This site posed a problem of mixed chemistry: a binder had to cover hydrophobic side chains on the target's helices while accommodating nearby charges, polar groups and the backbone of a strand. The target was a RelE/ParE family toxin from a type II toxin-antitoxin system of Aeromonas, and the binder was a 126-residue nanobody. All structures and binding effects were computed, with no input from experiment.

Target sequence: MSNLKIETANNQVVKCLRDLPEWVGQQFMVELESIASGHQPSMEIEHLTSVGKGVIELKINGRPAYRCVYTTKIEGKIVILHAFKKTKNGPDVHNCDVAKQRLKNL

Starting nanobody: QVQLQESGGGLVQAGGSLRLSCAASERGQDLLLMGWFRQGPGKEREFAAAILTVSTITYYADSVKGRFTISRDNDKNTVYLQMNSLKPDDTAVYYCAASNSFTSPGSIFEKDFDYWGQGTQVTVSS

This is the structural model for those sequences.
């Protein structure tokens, strides 16, 4: 019955979210609140196993596309690790490394 | 080391308006949730309004809906509370509060906030 607590891994994650267009940040937060209430993600997702177990990427597709990375590693919580604009196709090593480093610091 | 500073309180006649401001410290401390609580004479501190700093999502106590509007500066780190149609019952010390976390919406509780300002007095005369 209790909803999960939503938090960011650090203050830089808040800045990452704020640097996105306002409608993007709003859509990610609405989605995370729904997930925190026990619903399955409605957005397209990817499991980022290379970053860590339980790390999930929410996707807003389009031109441009956007991503939000979170983890459920900590019981009772959703921890947002990163958010960014997708700049090119292919592997996003930099953004995965950012998320991985923040996961390690939890 | 987040520091919150309120301003804009004062004395106003019933039916009047006031705008409160809260500035957060500039040391790059971006907070996920910012809001306002108030404590009237002889009462417990109660939630008034909050805003997610990464979106336009806002939350209001039933007692202030339609009269108070919370907003934030596009440049960040400042939130405002526009208080219209003020009543004597709105007399209180208003506290700015902030947090890097929250439990899902519907209930915003004092315990969800980690950082607090010193408060600003609002007095509404009849």
């Amino acid at each position: 019955m209790s909803n999960l607590k939503i938090e960011t891994a650090n203050n830089q994650v808040v800045k990452c979210l704020r640097d996105l267009p306002e409608w993007v940040g709003q859509q990610f937060m609405v989605e995370l609140e729904s997930i925190a209430s026990g619903h399955q993600p409605s957005m397209e997702i990817e499991h980022l196993t290379s970053v860590g177990k339980g790390v999930i990427e929410l996707k807003i597709n389009g031109r441009p596309a956007y991503r939000c990375v979170y983890t459920t590693k900590i019981e009772g919580k959703i921890v947002i690790l990163h958010a960014f604009k997708k700049t090119k196709n292919g592997p996003d090593v930099h953004n995965c490394d950012v998320a991985k480093q923040r996961l390690k610091n939890l | 080391q987040v520091q919150l500073q309120e301003s804009g309180g004062g004395l106003v006649q019933a039916g009047g308006s006031l705008r409160l401001s809260c500035a957060a410290s500039e040391r790059g401390q971006d907070l996920l949730l910012m809001g306002w609580f108030r404590q009237g004479p002889g009462k417990e501190r109660e939630f008034a309004a909050a805003i997610l700093t990464v979106s336009t999502i806002t939350y209001y106590a039933d007692s202030v809906k339609g009269r108070f509007t919370i907003s934030r500066d596009n440049d960040k780190n400042t939130v405002y509370l526009q208080m219209n149609s003020l009543k004597p019952d709105d007399t209180a010390v208003y506290y700015c509060a902030a947090s890097n976390s929250f439990t899902s919406p519907g209930s915003i509780f004092e315990k969800d906030f980690d950082y607090w300002g010193q408060g600003t007095q609002v007095t509404v005369s009849s």

Residues are numbered sequentially along each chain, not by an antibody scheme. Every swap was in the nanobody, and each mutant was compared with the parent sequence, the best design up to that point.

## Mutant 1

L32V with S101R was predicted to be severely damaging. In CDR1, V32 packed on target V14, which leucine had only grazed. In CDR3, however, arginine lost the serine's packing on target K5 and E7, perhaps because it was too long to fit there. Binder D30 also lost its salt bridge to target R18.

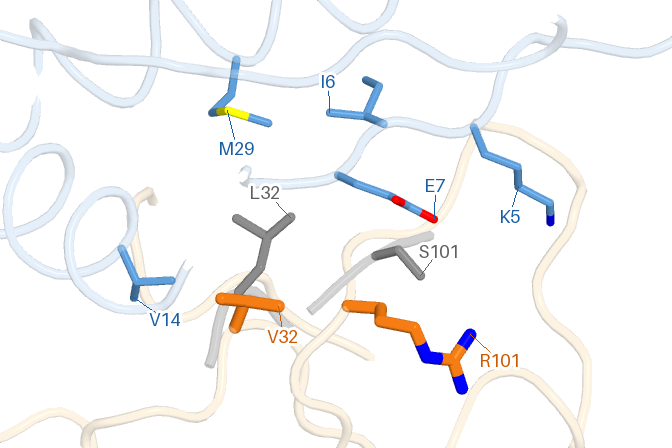
L32V and S101R near target K5, I6, E7, V14 and M29, with old side chains gray, new ones orange and target residues blue. Only one of the repeated predictions is pictured each time, with dashes for its possible hydrogen bonds; a bond that most other predictions lack is treated as absent in the text.

## Mutant 2

The CDR3 pair F102W and T103I was predicted to be damaging. Tryptophan kept the backbone hydrogen bond to target I6 and the packing on I6, M29 and E33, while isoleucine added packing on target K5. These contacts did not explain the decline.

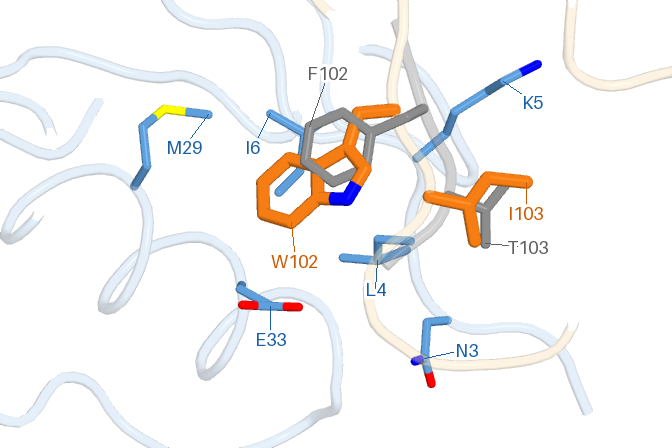
F102W and T103I beside target N3, L4, K5, I6, M29 and E33.

## Mutant 3

Combining N100D and P105S in CDR3 was predicted to be damaging. Aspartate lost the asparagine's hydrogen bond to target N11, plausibly because a carboxylate cannot donate one. Serine traded the proline's packing on target E33 for a hydrogen bond to N3, and binder F102 lost its packing on target M29.

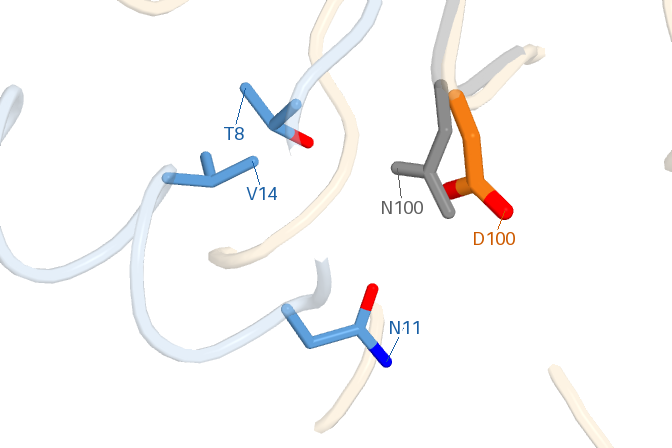
N100D near target T8, N11 and V14.

## Mutant 4

D30N in CDR1 and T56G in CDR2 were predicted to be tolerated, with no clear change, and the parent sequence stayed. N30 gave up the salt bridge to target R18 but hydrogen-bonded to T8 and N11. Glycine lost the threonine's hold on target E22 and Q26, while the backbone of binder S55 bonded to Q26. The exchanges apparently balanced.

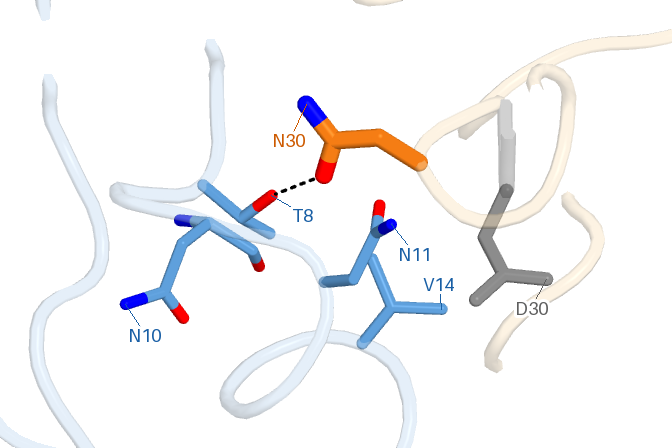
D30N near target T8, N10, N11 and V14, with the old binder laid onto the new pose.

## Mutant 5

F102Y with D112E, both in CDR3, was predicted to be advantageous, and this mutant became the parent sequence. Tyrosine preserved the phenylalanine's contacts with target I6, M29 and E33 and added a hydrogen bond to E33, as did binder S104. Position 112 had no stable contact before or after. The new hydroxyl was therefore the likelier cause, though it was not tested alone.

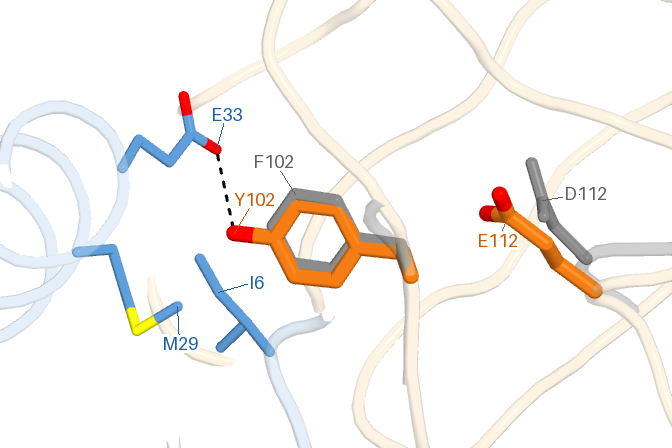
F102Y and D112E, with target I6, M29 and E33.

## Mutant 6

For L52Y in CDR2 with S101R, the predicted effect was severely damaging. The leucine had packed on target M29 and the serine on K5 and E7, but the mutant could not be placed reliably on the target. Either larger side chain might have crowded the interface.

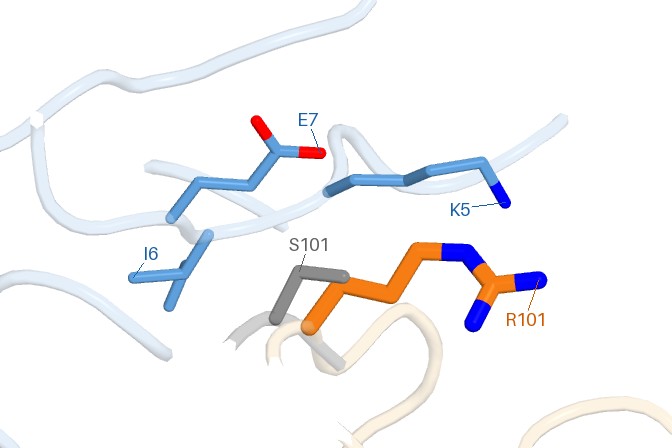
S101R near target K5, I6 and E7.

## Mutant 7

V54D in CDR2 with S104T was predicted to be severely damaging. No dependable binding geometry emerged. Valine had covered target V14, L17, R18 and M29, a largely nonpolar patch where burying a carboxylate would probably be costly. The swap at 104 might also have disturbed hydrogen bonds to target N3 and E33.

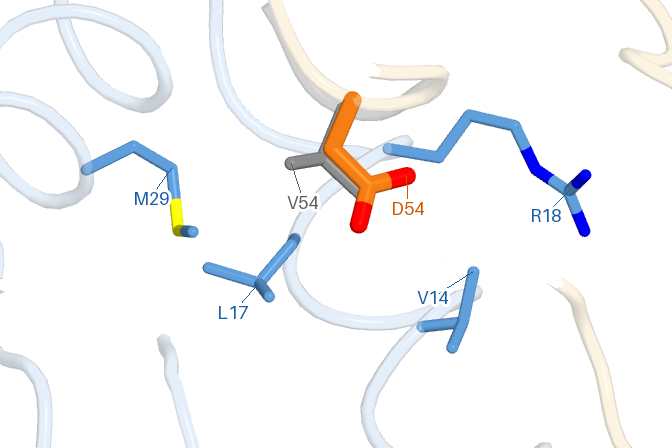
V54D near target V14, L17, R18 and M29.

## Mutant 8

D30S together with the reversion Y102F was predicted to be damaging. S30 replaced the salt bridge to target R18 with hydrogen bonds to the backbone of N10 and N11. Phenylalanine kept the ring's packing but could not hydrogen-bond to target E33, and binder S104 lost its bond to E33 too. This fitted a useful role for the tyrosine hydroxyl.

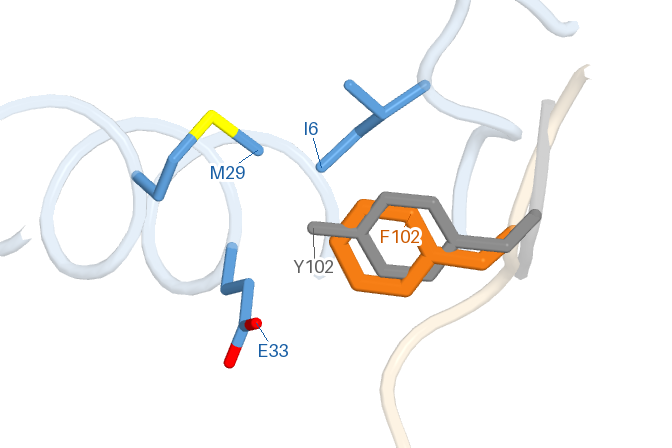
Y102F beside target I6, M29 and E33.

## Mutant 9

Y59R in CDR2 and S101T were jointly predicted to be damaging. Arginine turned the tyrosine's hydrogen bond to target E33 into a salt bridge, while threonine retained packing on target E7 but not K5. An exposed charge pair may gain little, since both partners must shed water, and the branched threonine may have fitted the strand less well.

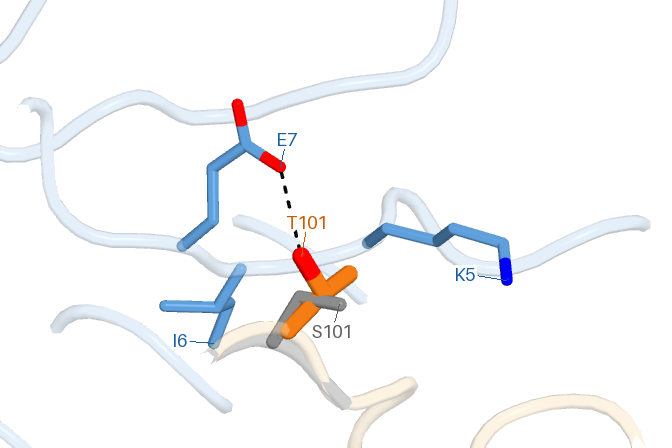
S101T near target K5, I6 and E7.

## Mutant 10

The swaps S55A in CDR2 and T103V in CDR3 were predicted to be advantageous and were carried forward. Position 55 shifted its packing from target Q26 to M29, and valine packed on target N3 as threonine had. Binder T56 exchanged its hydrogen bond to target Q26 for bonds to E22. Both swaps removed a hydroxyl, which may have made these surfaces easier to bury.

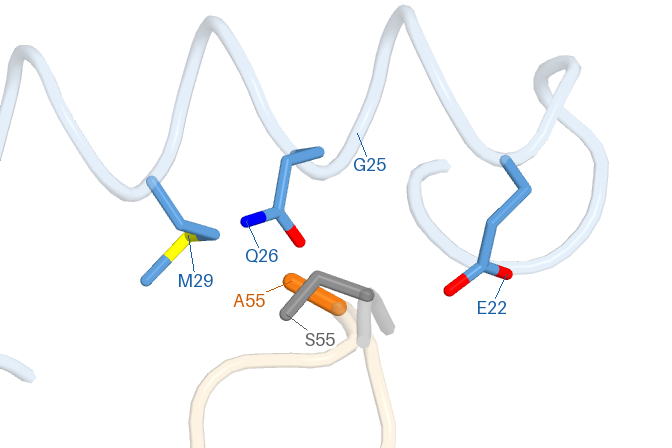
S55A near target E22, G25, Q26 and M29.

## Mutant 11

A55L with S104K was predicted to be severely damaging. Leucine reached target G25 and Q26 as well as M29, but binder L52 and V54 both lost their packing on M29, suggesting that the extra bulk displaced them. Lysine barely reached target E33 despite its opposite charge, and the backbone hydrogen bond to N3 disappeared.

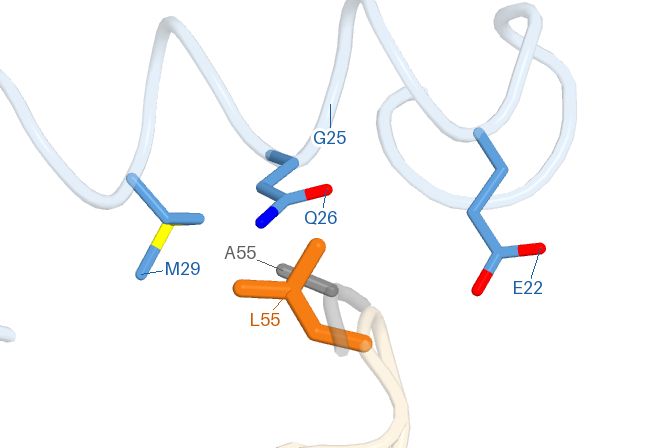
A55L near target E22, G25, Q26 and M29.

## Mutant 12

In CDR3, V103Q and G106F were predicted to be tolerated, without enough change to replace the parent sequence. Glutamine kept packing on target N3, bonded to its backbone and reached K5. Phenylalanine only brushed N3, where glycine had made no lasting contact. Binder I57 lost packing on target V30 and E33, possibly offsetting the gains.

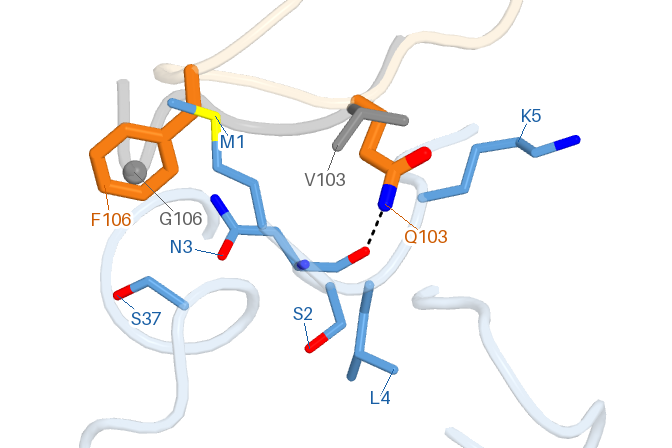
V103Q and G106F near target M1, S2, N3, L4, K5 and S37.

## Mutant 13

Two CDR1 swaps, Q29S and L31I, were predicted to be advantageous and entered the parent sequence. Serine hydrogen-bonded to target N11, which glutamine had only skimmed. Isoleucine, like leucine, made little contact, but neighbouring binder L32 now packed on target I6 and E7. The pair may have seated the loop more closely.

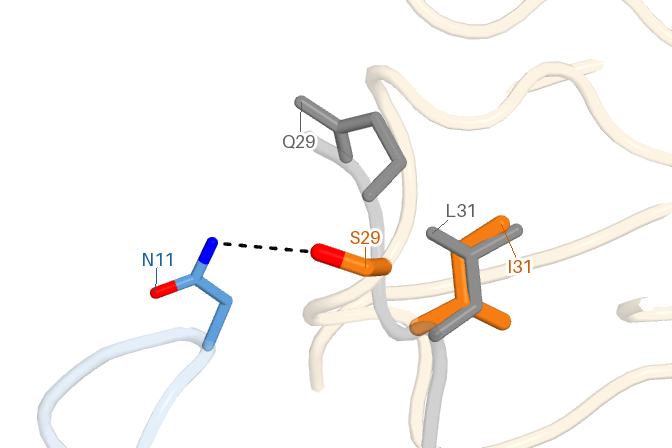
Q29S and L31I, with target N11.

## Mutant 14

S104A with P105S was predicted to be tolerated, leaving the parent sequence in place. Alanine lost the serine's side-chain hydrogen bonds to target N3 and S37, but still packed on E33 and bonded to N3 through its backbone. S105 lost the proline's packing on E33. The lost contacts seemed dispensable in this setting.

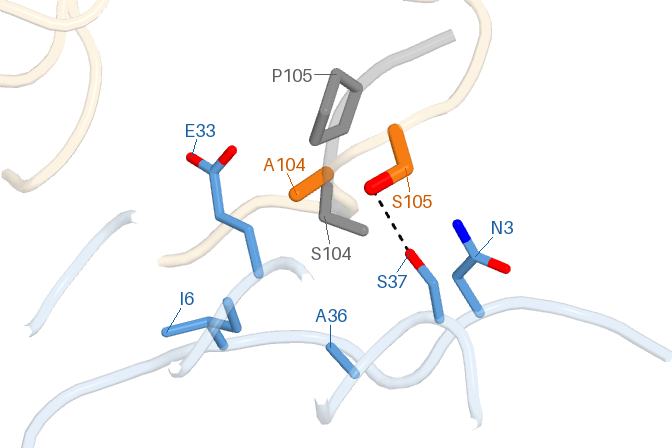
S104A and P105S near target N3, I6, E33, A36 and S37.

## Mutant 15

Pairing S29R with Y59P was predicted to be damaging. Arginine lost the serine's hydrogen bond to target N11, and proline lost the tyrosine's bond to target E33. Binder Y102 also stopped packing on target M29. Either missing bond, or proline's constraint on the backbone, could have contributed.

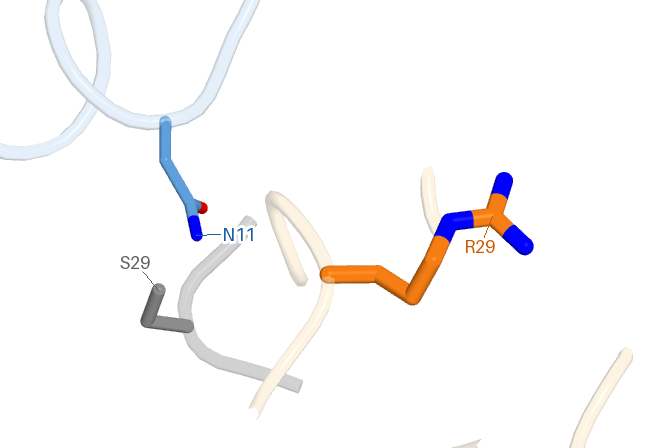
S29R near target N11, with the old binder laid onto the new pose.

## Mutant 16

D30W with Y102F was predicted to be damaging. Tryptophan kept the aspartate's packing on target N11 and reached K15, but binder L32 came away from target I6 and E7. F102 again lacked the hydrogen bond to target E33. Both reversions to phenylalanine came with a swap at 30, so the hydroxyl's contribution remained an inference.

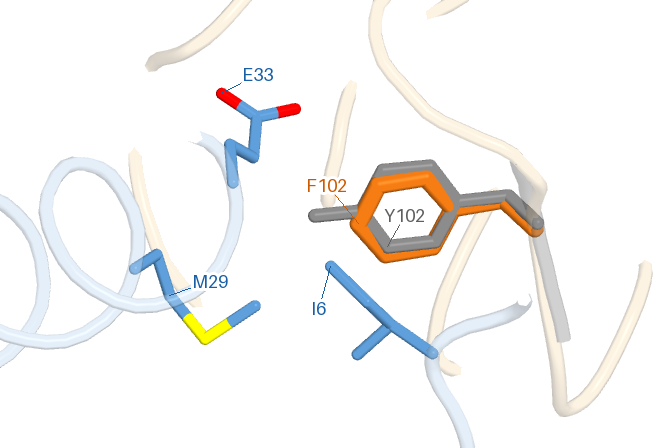
Y102F with target I6, M29 and E33.

## Mutant 17

Introducing two aromatic rings, L32F and S101Y, was predicted to be damaging. Position 32 moved from target I6 and E7 to T8 and M29, while tyrosine contacted K5 and E7 just as serine had. Binder V54 lost target V14 and binder V103 lost target N3, hinting that the rings fitted at their neighbours' expense.

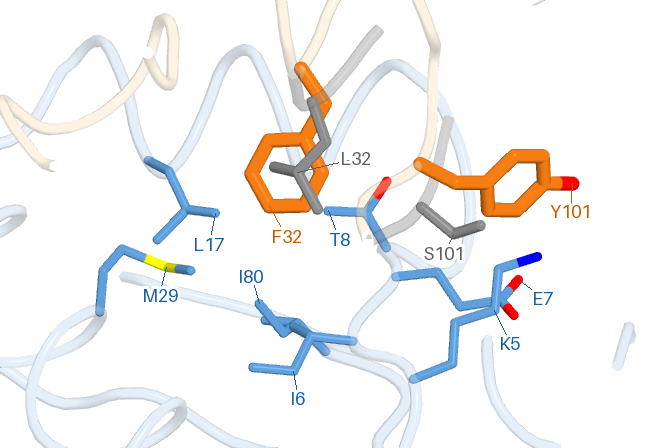
L32F and S101Y among target K5, I6, E7, T8, L17, M29 and I80.

## Mutant 18

The CDR2 swaps T53D and Y59F were predicted to be severely damaging. Aspartate formed a salt bridge with target R18 in place of a backbone hydrogen bond, while phenylalanine, lacking a hydroxyl, lost contact with target E33. Binder A55 and I57 lost packing on target M29 and V30, respectively. The new charge pair apparently could not compensate.

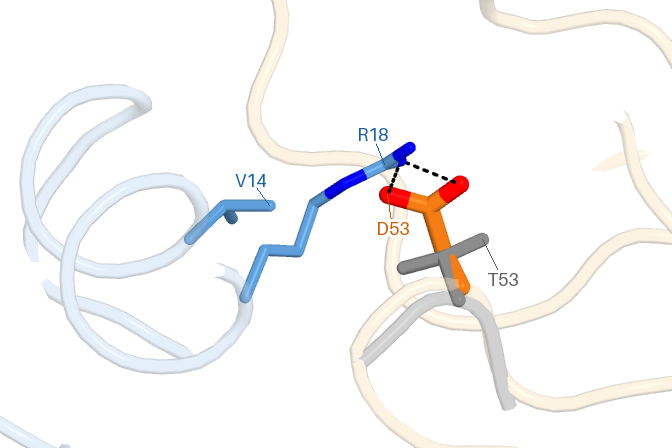
T53D near target V14 and R18.

## Mutant 19

I31S with L52R was predicted to be severely damaging. Position 31 remained peripheral. Arginine kept the leucine's packing on target M29 and added a hydrogen bond to Q26 and a salt bridge to E33. However, binder L32 lost target I6 and E7, and binder V54 lost target V14. A bulky charged group may have disrupted this nonpolar packing.

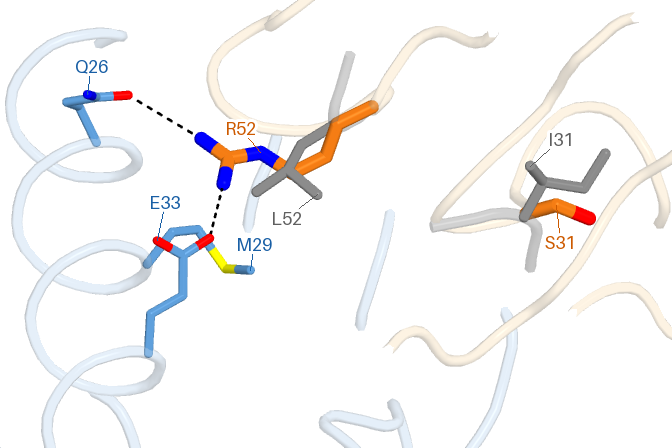
L52R and I31S, with target Q26, M29 and E33.

## The resulting design

The best design was mutant 13, which carried Q29S, L31I, S55A, F102Y, T103V and D112E. Its predicted binding was far better than that of the starting nanobody, and its interface was modelled with confidence.

Final sequence: QVQLQESGGGLVQAGGSLRLSCAASERGSDILLMGWFRQGPGKEREFAAAILTVATITYYADSVKGRFTISRDNDKNTVYLQMNSLKPDDTAVYYCAASNSYVSPGSIFEKEFDYWGQGTQVTVSS

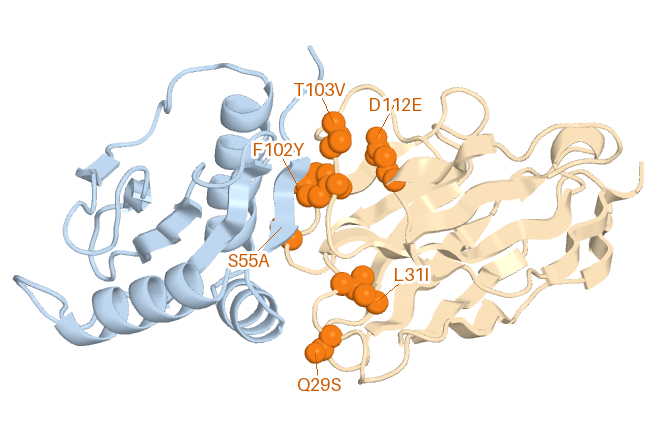
The whole final complex, with the target pale blue, the binder pale orange and side chains that differ from the start as orange spheres.

## What the target wanted

Because swaps came in pairs, preferences at single positions were inferred. The predictions favored modest hydrophobic side chains against the helices: binder L52, V54, A55 and I57 surrounded target M29 and extended to V14, L17 and V30. Along the target strand, they favored leucine at binder position 32 and a small serine at 101.

Binder Y102 joined these surfaces, pairing its backbone with target I6, packing on M29 and offering a hydroxyl to E33. Neutral hydrogen bonds from binder Y59 to target E33, and from binder S29 to target N11, completed the favored pattern. Binder positions 103 to 106 accepted some variation, though not every swap.

The predictions argued against extra bulk at binder positions 32, 52, 55 and 101, charge at 52 to 54, and replacing either tyrosine. New salt bridges at 52, 53 and 59 all appeared in mutants predicted to bind less well, so preserving the existing packing looked more valuable than adding charge pairs.